User: The target is a PF04343 family protein from Bordetella: MHKPNEIVLKRAYDPVGTDDGYRALVDGLWPRGCSKASLKLDEWAKLLAPTQATRKAYGHDPPLWETFRHDYGRELAQSAQQERMRALLTAAAGRRLTLVYAAHDGLHSNAEVLHEALLRMVKSS
The starting design is a nanobody: QLQLVESGGGLVQAGGSMRLSCAASRNIDDYFIGWHRQAPGKQRELVAKILDGYTRYADSVKGRFTISRDNTKNTVYLQMNSLKVEDTAVYYCAATHIDSYRSYWGQGTQVTVSS

Predicted structure:
Amino acid sequence: MHKPNEIVLKRAYDPVGTDDGYRALVDGLWPRGCSKASLKLDEWAKLLAPTQATRKAYGHDPPLWETFRHDYGRELAQSAQQERMRALLTAAAGRRLTLVYAAHDGLHSNAEVLHEALLRMVKSS
Amino acid sequence: QLQLVESGGGLVQAGGSMRLSCAASRNIDDYFIGWHRQAPGKQRELVAKILDGYTRYADSVKGRFTISRDNTKNTVYLQMNSLKVEDTAVYYCAATHIDSYRSYWGQGTQVTVSS
Repeated sequence: MHKPNEIVLKRAYDPVGTDDGYRALVDGLWPRGCSKASLKLDEWAKLLAPTQATRKAYGHDPPLWETFRHDYGRELAQSAQQERMRALLTAAAGRRLTLVYAAHDGLHSNAEVLHEALLRMVKSS
Repeated sequence: QLQLVESGGGLVQAGGSMRLSCAASRNIDDYFIGWHRQAPGKQRELVAKILDGYTRYADSVKGRFTISRDNTKNTVYLQMNSLKVEDTAVYYCAATHIDSYRSYWGQGTQVTVSS
């Protein structure tokens, strides 16, 4: 696997950078107020987002963050999701991989959990 | 079993600096290492984390705190500059193994920032 030179997070509402490389939206829902033209995505990795059940159980409630992190992490550990994650890394083709997400609190977002999982995959390969 | 021991906490005046250390009992190359803090009456929150060269910070500490590691000493540091009274908390070091997902926690070190 030709791994990306860097994996970073960027909010959908931040300006698109010339150095963003491969841009993948990792939310299950389209960011409000963003057009396809403004996001300049290479991919909408919708199937890598948390299931509806996991997302609704969390509700962005801080006491539930550790449960969400565990549940979503378990979803990402499934073989089908591991294959999709590997495909995402391959699609970046050695460029920077920018994970695009909408949440205001990035450290308590699905994008943070996916970022950790992708770093684990890169380090293990 | 991985053991983590924090040190470097204490009393500091607002605007000051302090460096926390987290000494690990063995090699930490395959761990996500993070600093968390818990202020009185608040929930524990992630402050900073590192895996190899990848670092992430809470918004409340960006530009003021720096996490780093010295793999030759199996030690992770948290350099805290421009300290504020609201940074007062018990600071915990935590490690999560990248493959097994097992987590280990230190016992914490108190940081008190006086005005």
How does it sit on the target?

Advisor: It lies against the target helix running through E112, E116, L119, R120 and K123. The binder's F32, in CDR1, rests on E116, L119 and R120. From CDR2, L51 and Y54 cover L119, while K49, R56 and D52 form salt bridges along the helix. CDR3 places I98 and Y101 against R120, and framework L46 meets the target's loop residue L107.

Numbering is sequential along each chain, with no antibody scheme. Every structure and outcome here is a prediction, not a measurement.

User: True or false: D99I in the nanobody weakens binding to the target.

Advisor: False; predicted binding barely shifts. In CDR3, D99 only grazes the target's S124, whereas isoleucine leans on the target's R120. Trading the charge for this nonpolar contact brings no clear benefit, so the starting sequence remains the working design.

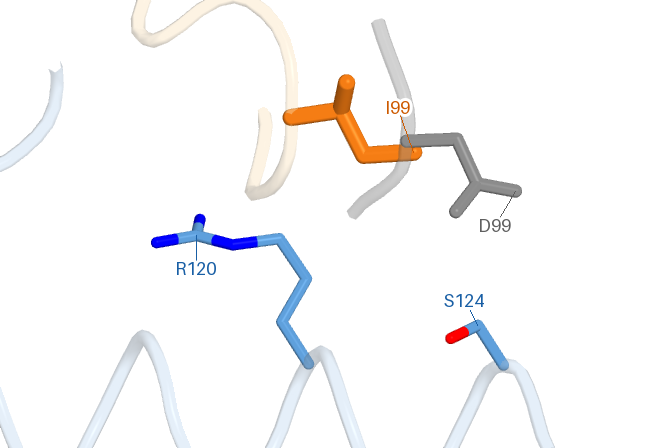
D99I is shown with the old side chain in gray, the new one in orange, and target residues R120 and S124 in blue. Here and below, any dashes link polar atoms that lie close in one sampled model; the discussion ignores those that don't recur across predictions.

User: Does F32Y+Y57R make this a better or a worse binder?

Advisor: A worse one, by prediction. Beforehand, F32 lies on the target's E116, L119 and R120, and Y57 in CDR2 brushes its L107. The mutant cannot be placed reliably, so its contacts are unknown, and this pair alone cannot show which substitution is responsible. Neither is kept.

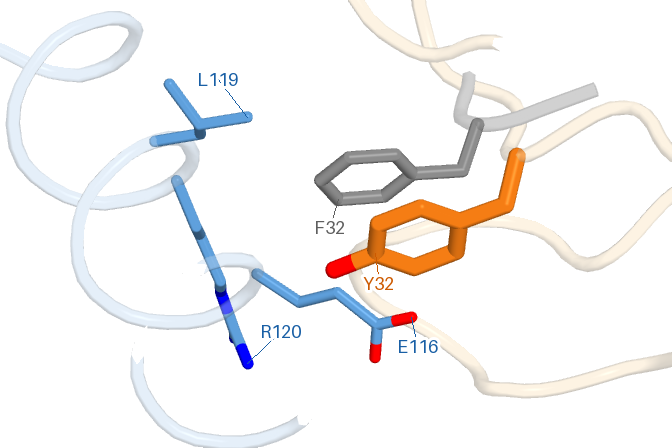
F32Y is shown with target residues E116, L119 and R120.

User: Is Y54L likely to reinforce the interaction?

Advisor: No, it is expected to undermine it. Y54 in CDR2 lies against the target's E6 and L119, and with leucine no dependable pose emerges. Leucine is still hydrophobic, but it may lack the reach and flat face needed to span those residues. Tyrosine stays.

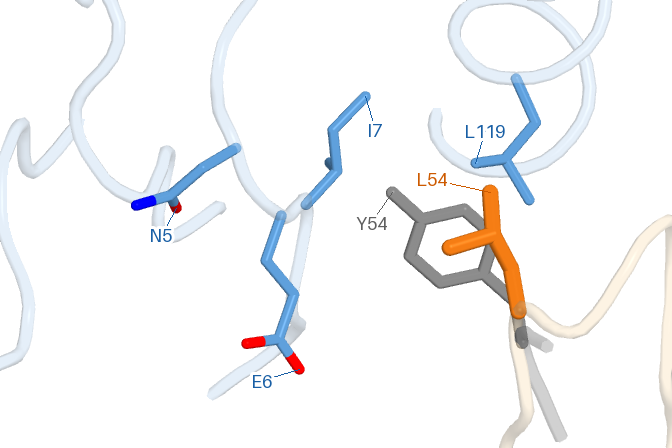
Y54L is shown with target residues N5, E6, I7 and L119.

User: Rate Y57F: helps, hurts, or neutral?

Advisor: Neutral in the prediction. Either ring only skims the target's L107, which suggests that the tyrosine hydroxyl contributes little. The working design is unchanged.

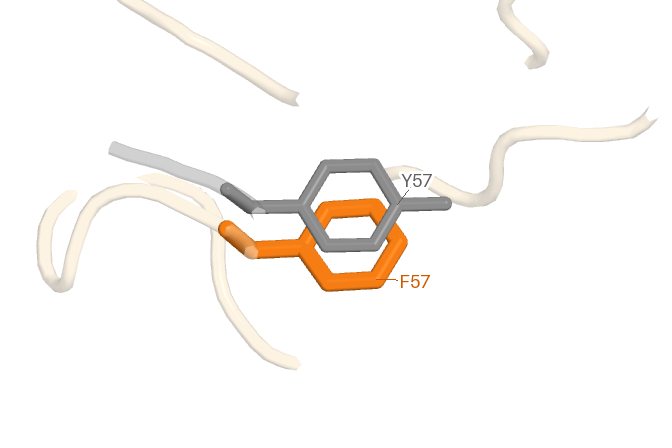
Y57F is shown with no target residue near enough to draw.

User: Characterise the binding outcome of F32R.

Advisor: Impaired binding is predicted. The substitution removes the ring that rests on the target's E116, L119 and R120, and the mutant has no trustworthy pose. In this design, a flexible, charged side chain apparently cannot make up for that packing, so F32 remains.

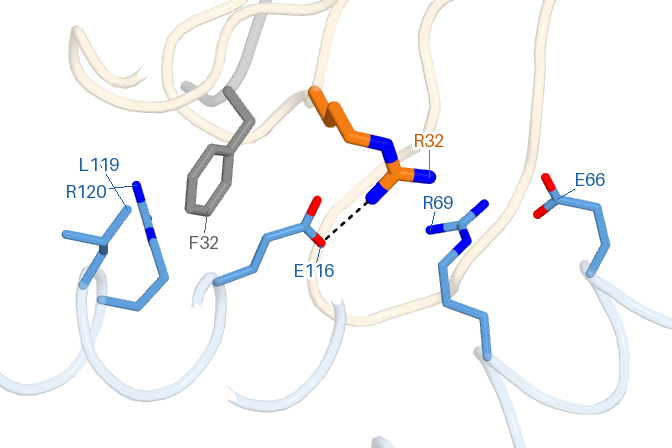
F32R is shown with target residues E66, R69, E116, L119 and R120.

User: How does the H97N mutant stack up against the working design?

Advisor: Roughly level in computed binding. Neither side chain at this CDR3 position holds a lasting contact with the target. The neighbouring binder residue T96 gains a hydrogen bond to the target's R69, without evident benefit, and the substitution is not carried forward.

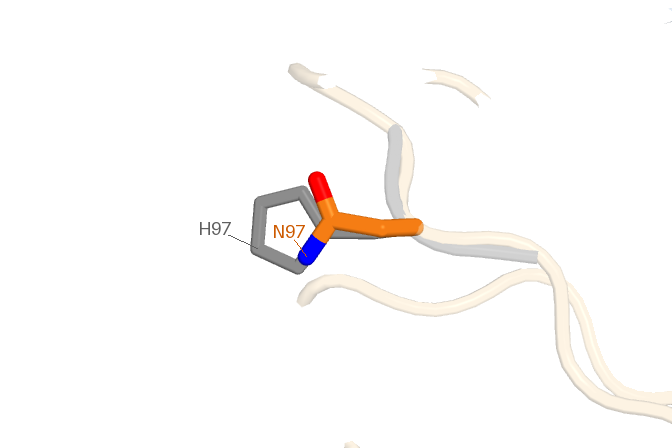
H97N is shown with the old binder laid onto the new pose and no target residue close enough to draw.

User: True or false: Y57R alone makes the nanobody a weaker binder.

Advisor: False; modelled binding hardly moves. Tyrosine only brushes the target's L107, and arginine finds no consistent partner. Y57 stays, but since Y57R is tolerated alone, F32Y is the likely cause of the loss in F32Y+Y57R.

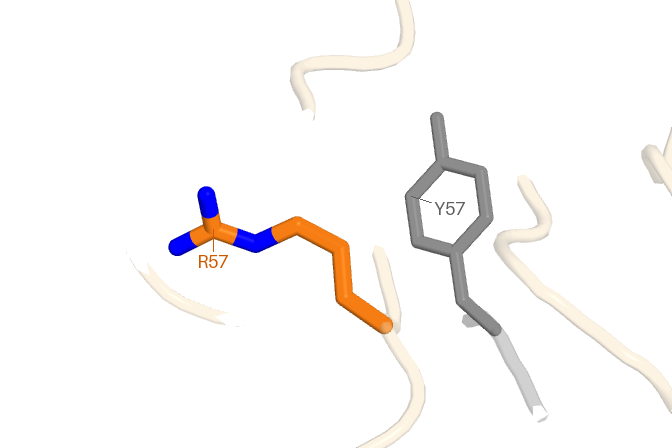
Y57R is shown with no target residue within drawing range.

User: Would F32S give a better or a worse binder?

Advisor: A worse binder is expected. Serine is too small to cover the target's E116, L119 and R120 as phenylalanine does, and the mutant's placement is uncertain. Together with the tyrosine and arginine results, this suggests that the starting design depends on the nonpolar ring, which is retained.

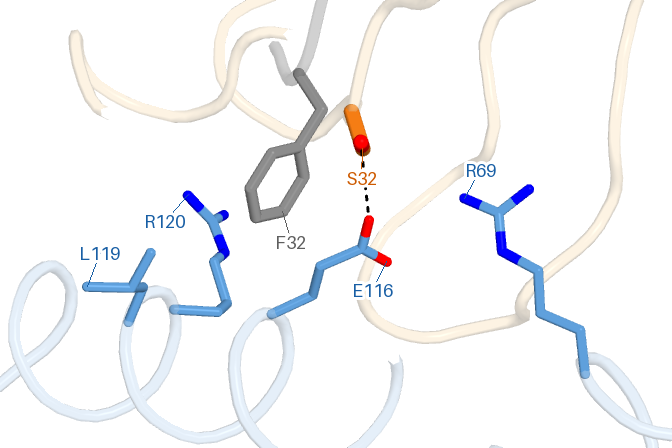
F32S is shown with target residues R69, E116, L119 and R120.

User: Is the interaction likely to be reinforced by I98A?

Advisor: No, the prediction leaves it about as it is. I98 sits against the target's R120 and K123 and makes a backbone hydrogen bond to R120, while alanine keeps only the R120 packing. Elsewhere, binder T96 gains a hydrogen bond to target R69 and binder Y101 reaches target H70, which may offset the losses. I98 stays.

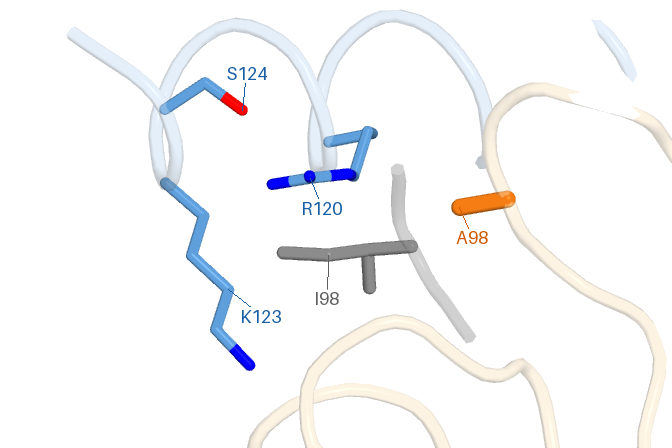
I98A is shown with target residues R120, K123 and S124.

User: Does D99F+Y101R help, hurt, or make no difference?

Advisor: It helps predicted binding. Where D99 only grazes the target's S124, F99 settles against both K123 and S124. The binder's R101 still lies on target R120, as the tyrosine did, but puts two positive charges close together. The added aromatic packing plausibly outweighs that repulsion, though this mutant cannot separate the two effects. Both substitutions enter the working design.

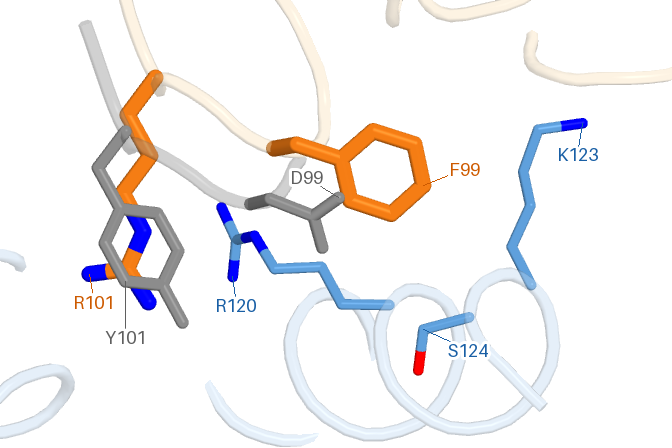
D99F+Y101R is shown with target residues R120, K123 and S124.

User: Characterise the outcome of F32R on this new working design.

Advisor: Improved binding, as modelled. Here F32 touches only the target's E116, and arginine turns that contact into a salt bridge, despite sitting near the target's positive R69. Binder I98 also gains packing on E116, while binder K49 gives up its bridge to E116 and binder R56 comes away from target L9 and L107.

The same substitution is unfavorable in the starting design. One reading is that the ring, no longer covering target L119 and R120, now costs less to replace. R32 is carried forward.

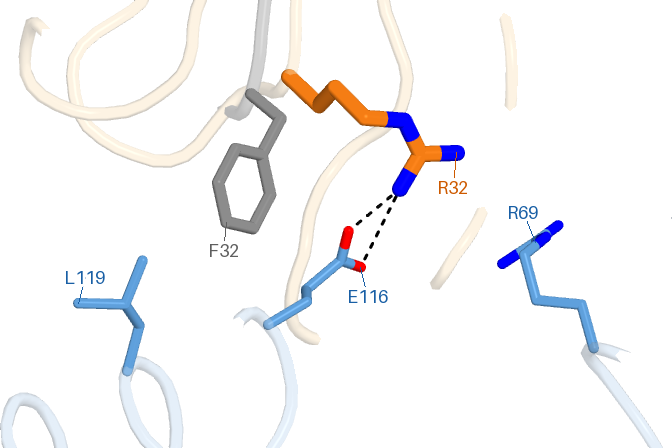
F32R is shown with target residues R69, E116 and L119.

User: Where does S103T stand against the working design?

Advisor: About level in predicted binding. Neither serine nor threonine at this CDR3 position engages the target steadily, so the extra methyl group seems to have nothing to act on. S103 remains.

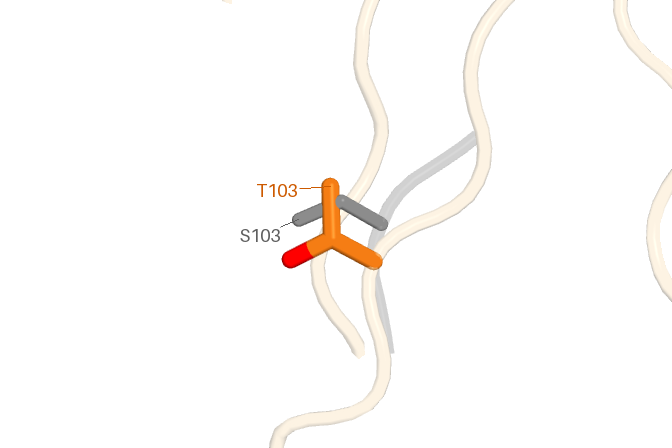
S103T is shown with no target residue near enough to include.

User: True or false: R102K weakens binding.

Advisor: False; computed binding is much the same. The substitution preserves the positive charge at a CDR3 position with no persistent target contact before or after. Binder R56 picks up packing on target E112, to no clear effect, and R102 is retained.

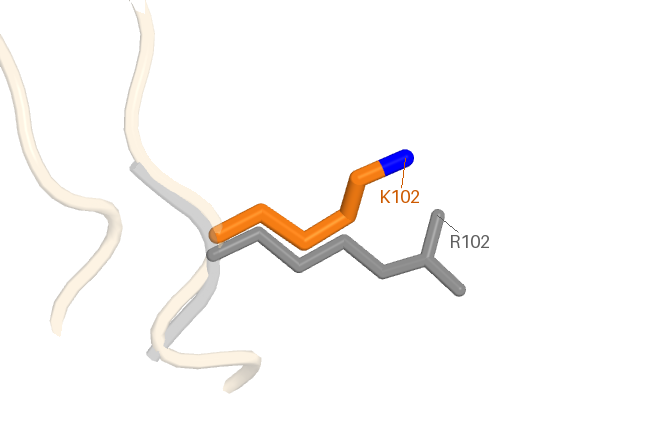
R102K is shown with no target residue close enough to appear.

User: Does I98Y turn this into a better or a worse binder?

Advisor: A far worse one, according to the prediction. I98 fits against the target's E116, R120 and K123, with a backbone hydrogen bond to R120. Tyrosine still meets E116 and R120 but loses K123 and the hydrogen bond, and the binder shifts on the target. Its L46 and K49 leave target L107, its D30 switches from target K123 to R120, its D29 takes up K123, and its R32 presses on target R69.

Since alanine is tolerated here in the starting design, excess bulk is the likeliest problem. The working design keeps I98.

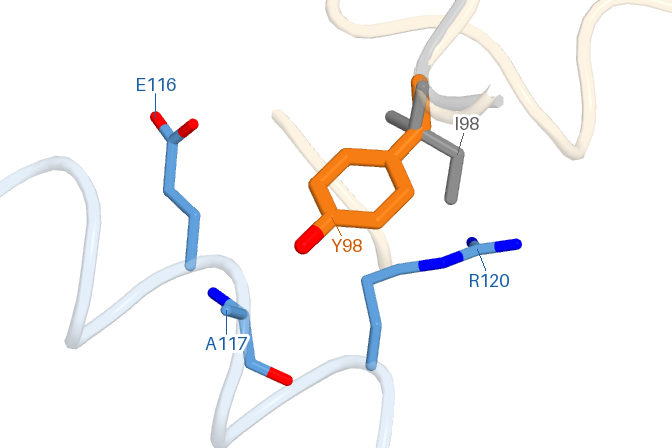
I98Y is shown with target residues E116, A117 and R120, the old binder laid onto the new pose.

User: Is T55P likely to strengthen the interaction?

Advisor: Yes, it is predicted to. Neither threonine nor proline at this CDR2 position holds a contact with the target, but the neighbours change. Binder Y54 gains a hydrogen bond to the backbone of target L9, and binder D52 comes to rest on target L119, while binder R56 leaves target G106. Proline restricts the backbone and may hold the loop in a shape that suits these contacts. P55 joins the working design.

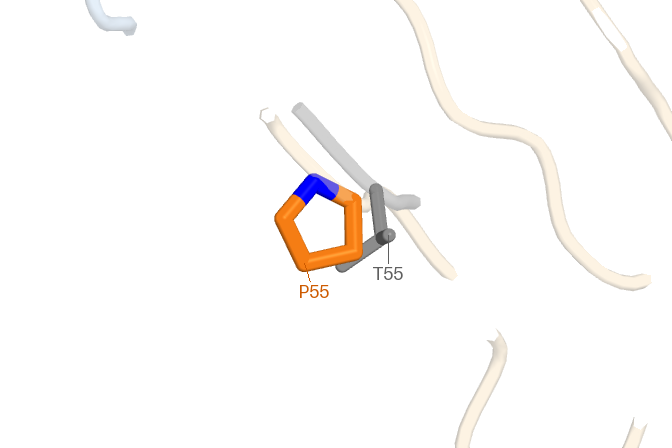
T55P is shown with no target residue near enough to draw.

User: Rate L51F+F99D: helps, hurts, or neutral?

Advisor: It hurts predicted binding severely. L51 touches the target's E116 and L119, whereas F51 keeps only L119. F99 spreads over the target's R120, K123 and S124, and aspartate replaces that packing with a salt bridge to R120.

Binder K49 regains its bridge to target E116, but binder D52 loses target L119, and the hydrogen bonds from binder D59 to target H104 and from the I98 backbone to target R120 disappear. The new charge pairs apparently cannot repay the lost fit. Neither substitution can be blamed alone, and neither is kept.

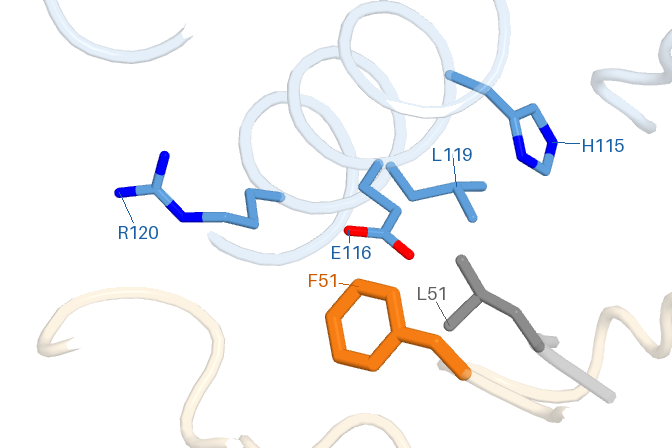
L51F is shown with target residues H115, E116, L119 and R120.

User: Characterise the binding outcome of R101Y.

Advisor: Improved binding is expected. The binder's R101 holds a positive charge near the target's R120, while the restored tyrosine lies against R120 and hydrogen-bonds to it, probably replacing repulsion with attraction. This also supports the inference that D99F was the useful half of D99F+Y101R, although the surrounding design has changed. Y101 is carried forward.

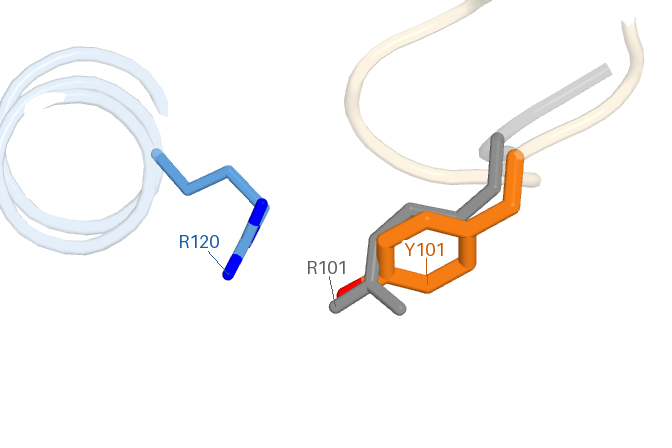
R101Y is shown with target residue R120.

User: Which design is best overall?

Advisor: The one carrying F32R+T55P+D99F, which has a confidently modelled interface and is predicted to bind far better than the start.
Its sequence is: QLQLVESGGGLVQAGGSMRLSCAASRNIDDYRIGWHRQAPGKQRELVAKILDGYPRYADSVKGRFTISRDNTKNTVYLQMNSLKVEDTAVYYCAATHIFSYRSYWGQGTQVTVSS

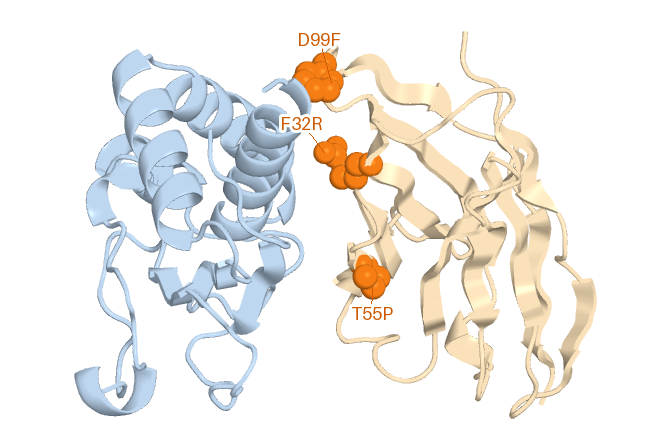
The whole final complex is shown with the target in pale blue, the binder in pale orange, and the side chains of F32R+T55P+D99F as orange spheres.

User: What does this target want from a binder?

Advisor: The predictions favor a binder that covers the target helix from E112 to S124 and matches its charges. The binder's K49 and R56 pair with target E112, its R32 with E116, and its D30 and D52 with K123. Position 32 depends on context: phenylalanine is preferred while it also covers target L119 and R120, and arginine is favored only after CDR3 has changed.

Around the target's R120, the predictions favor uncharged side chains that pack closely: a modestly sized one at binder position 98, phenylalanine at 99 and tyrosine at 101. In CDR2, they favor keeping leucine at 51 over target L119 and tyrosine at 54 against target V8, L9 and H115, with proline at 55 probably shaping the loop. At the edge, binder L46 rests on target L107, and binder D59 hydrogen-bonds to target H104.

They argue against a bulky ring at binder position 98, leucine at 54, a positive charge at 101 and the combination L51F+F99D. The substitutions at binder positions 57, 97, 102 and 103, which have little or no target contact, leave predicted binding about the same.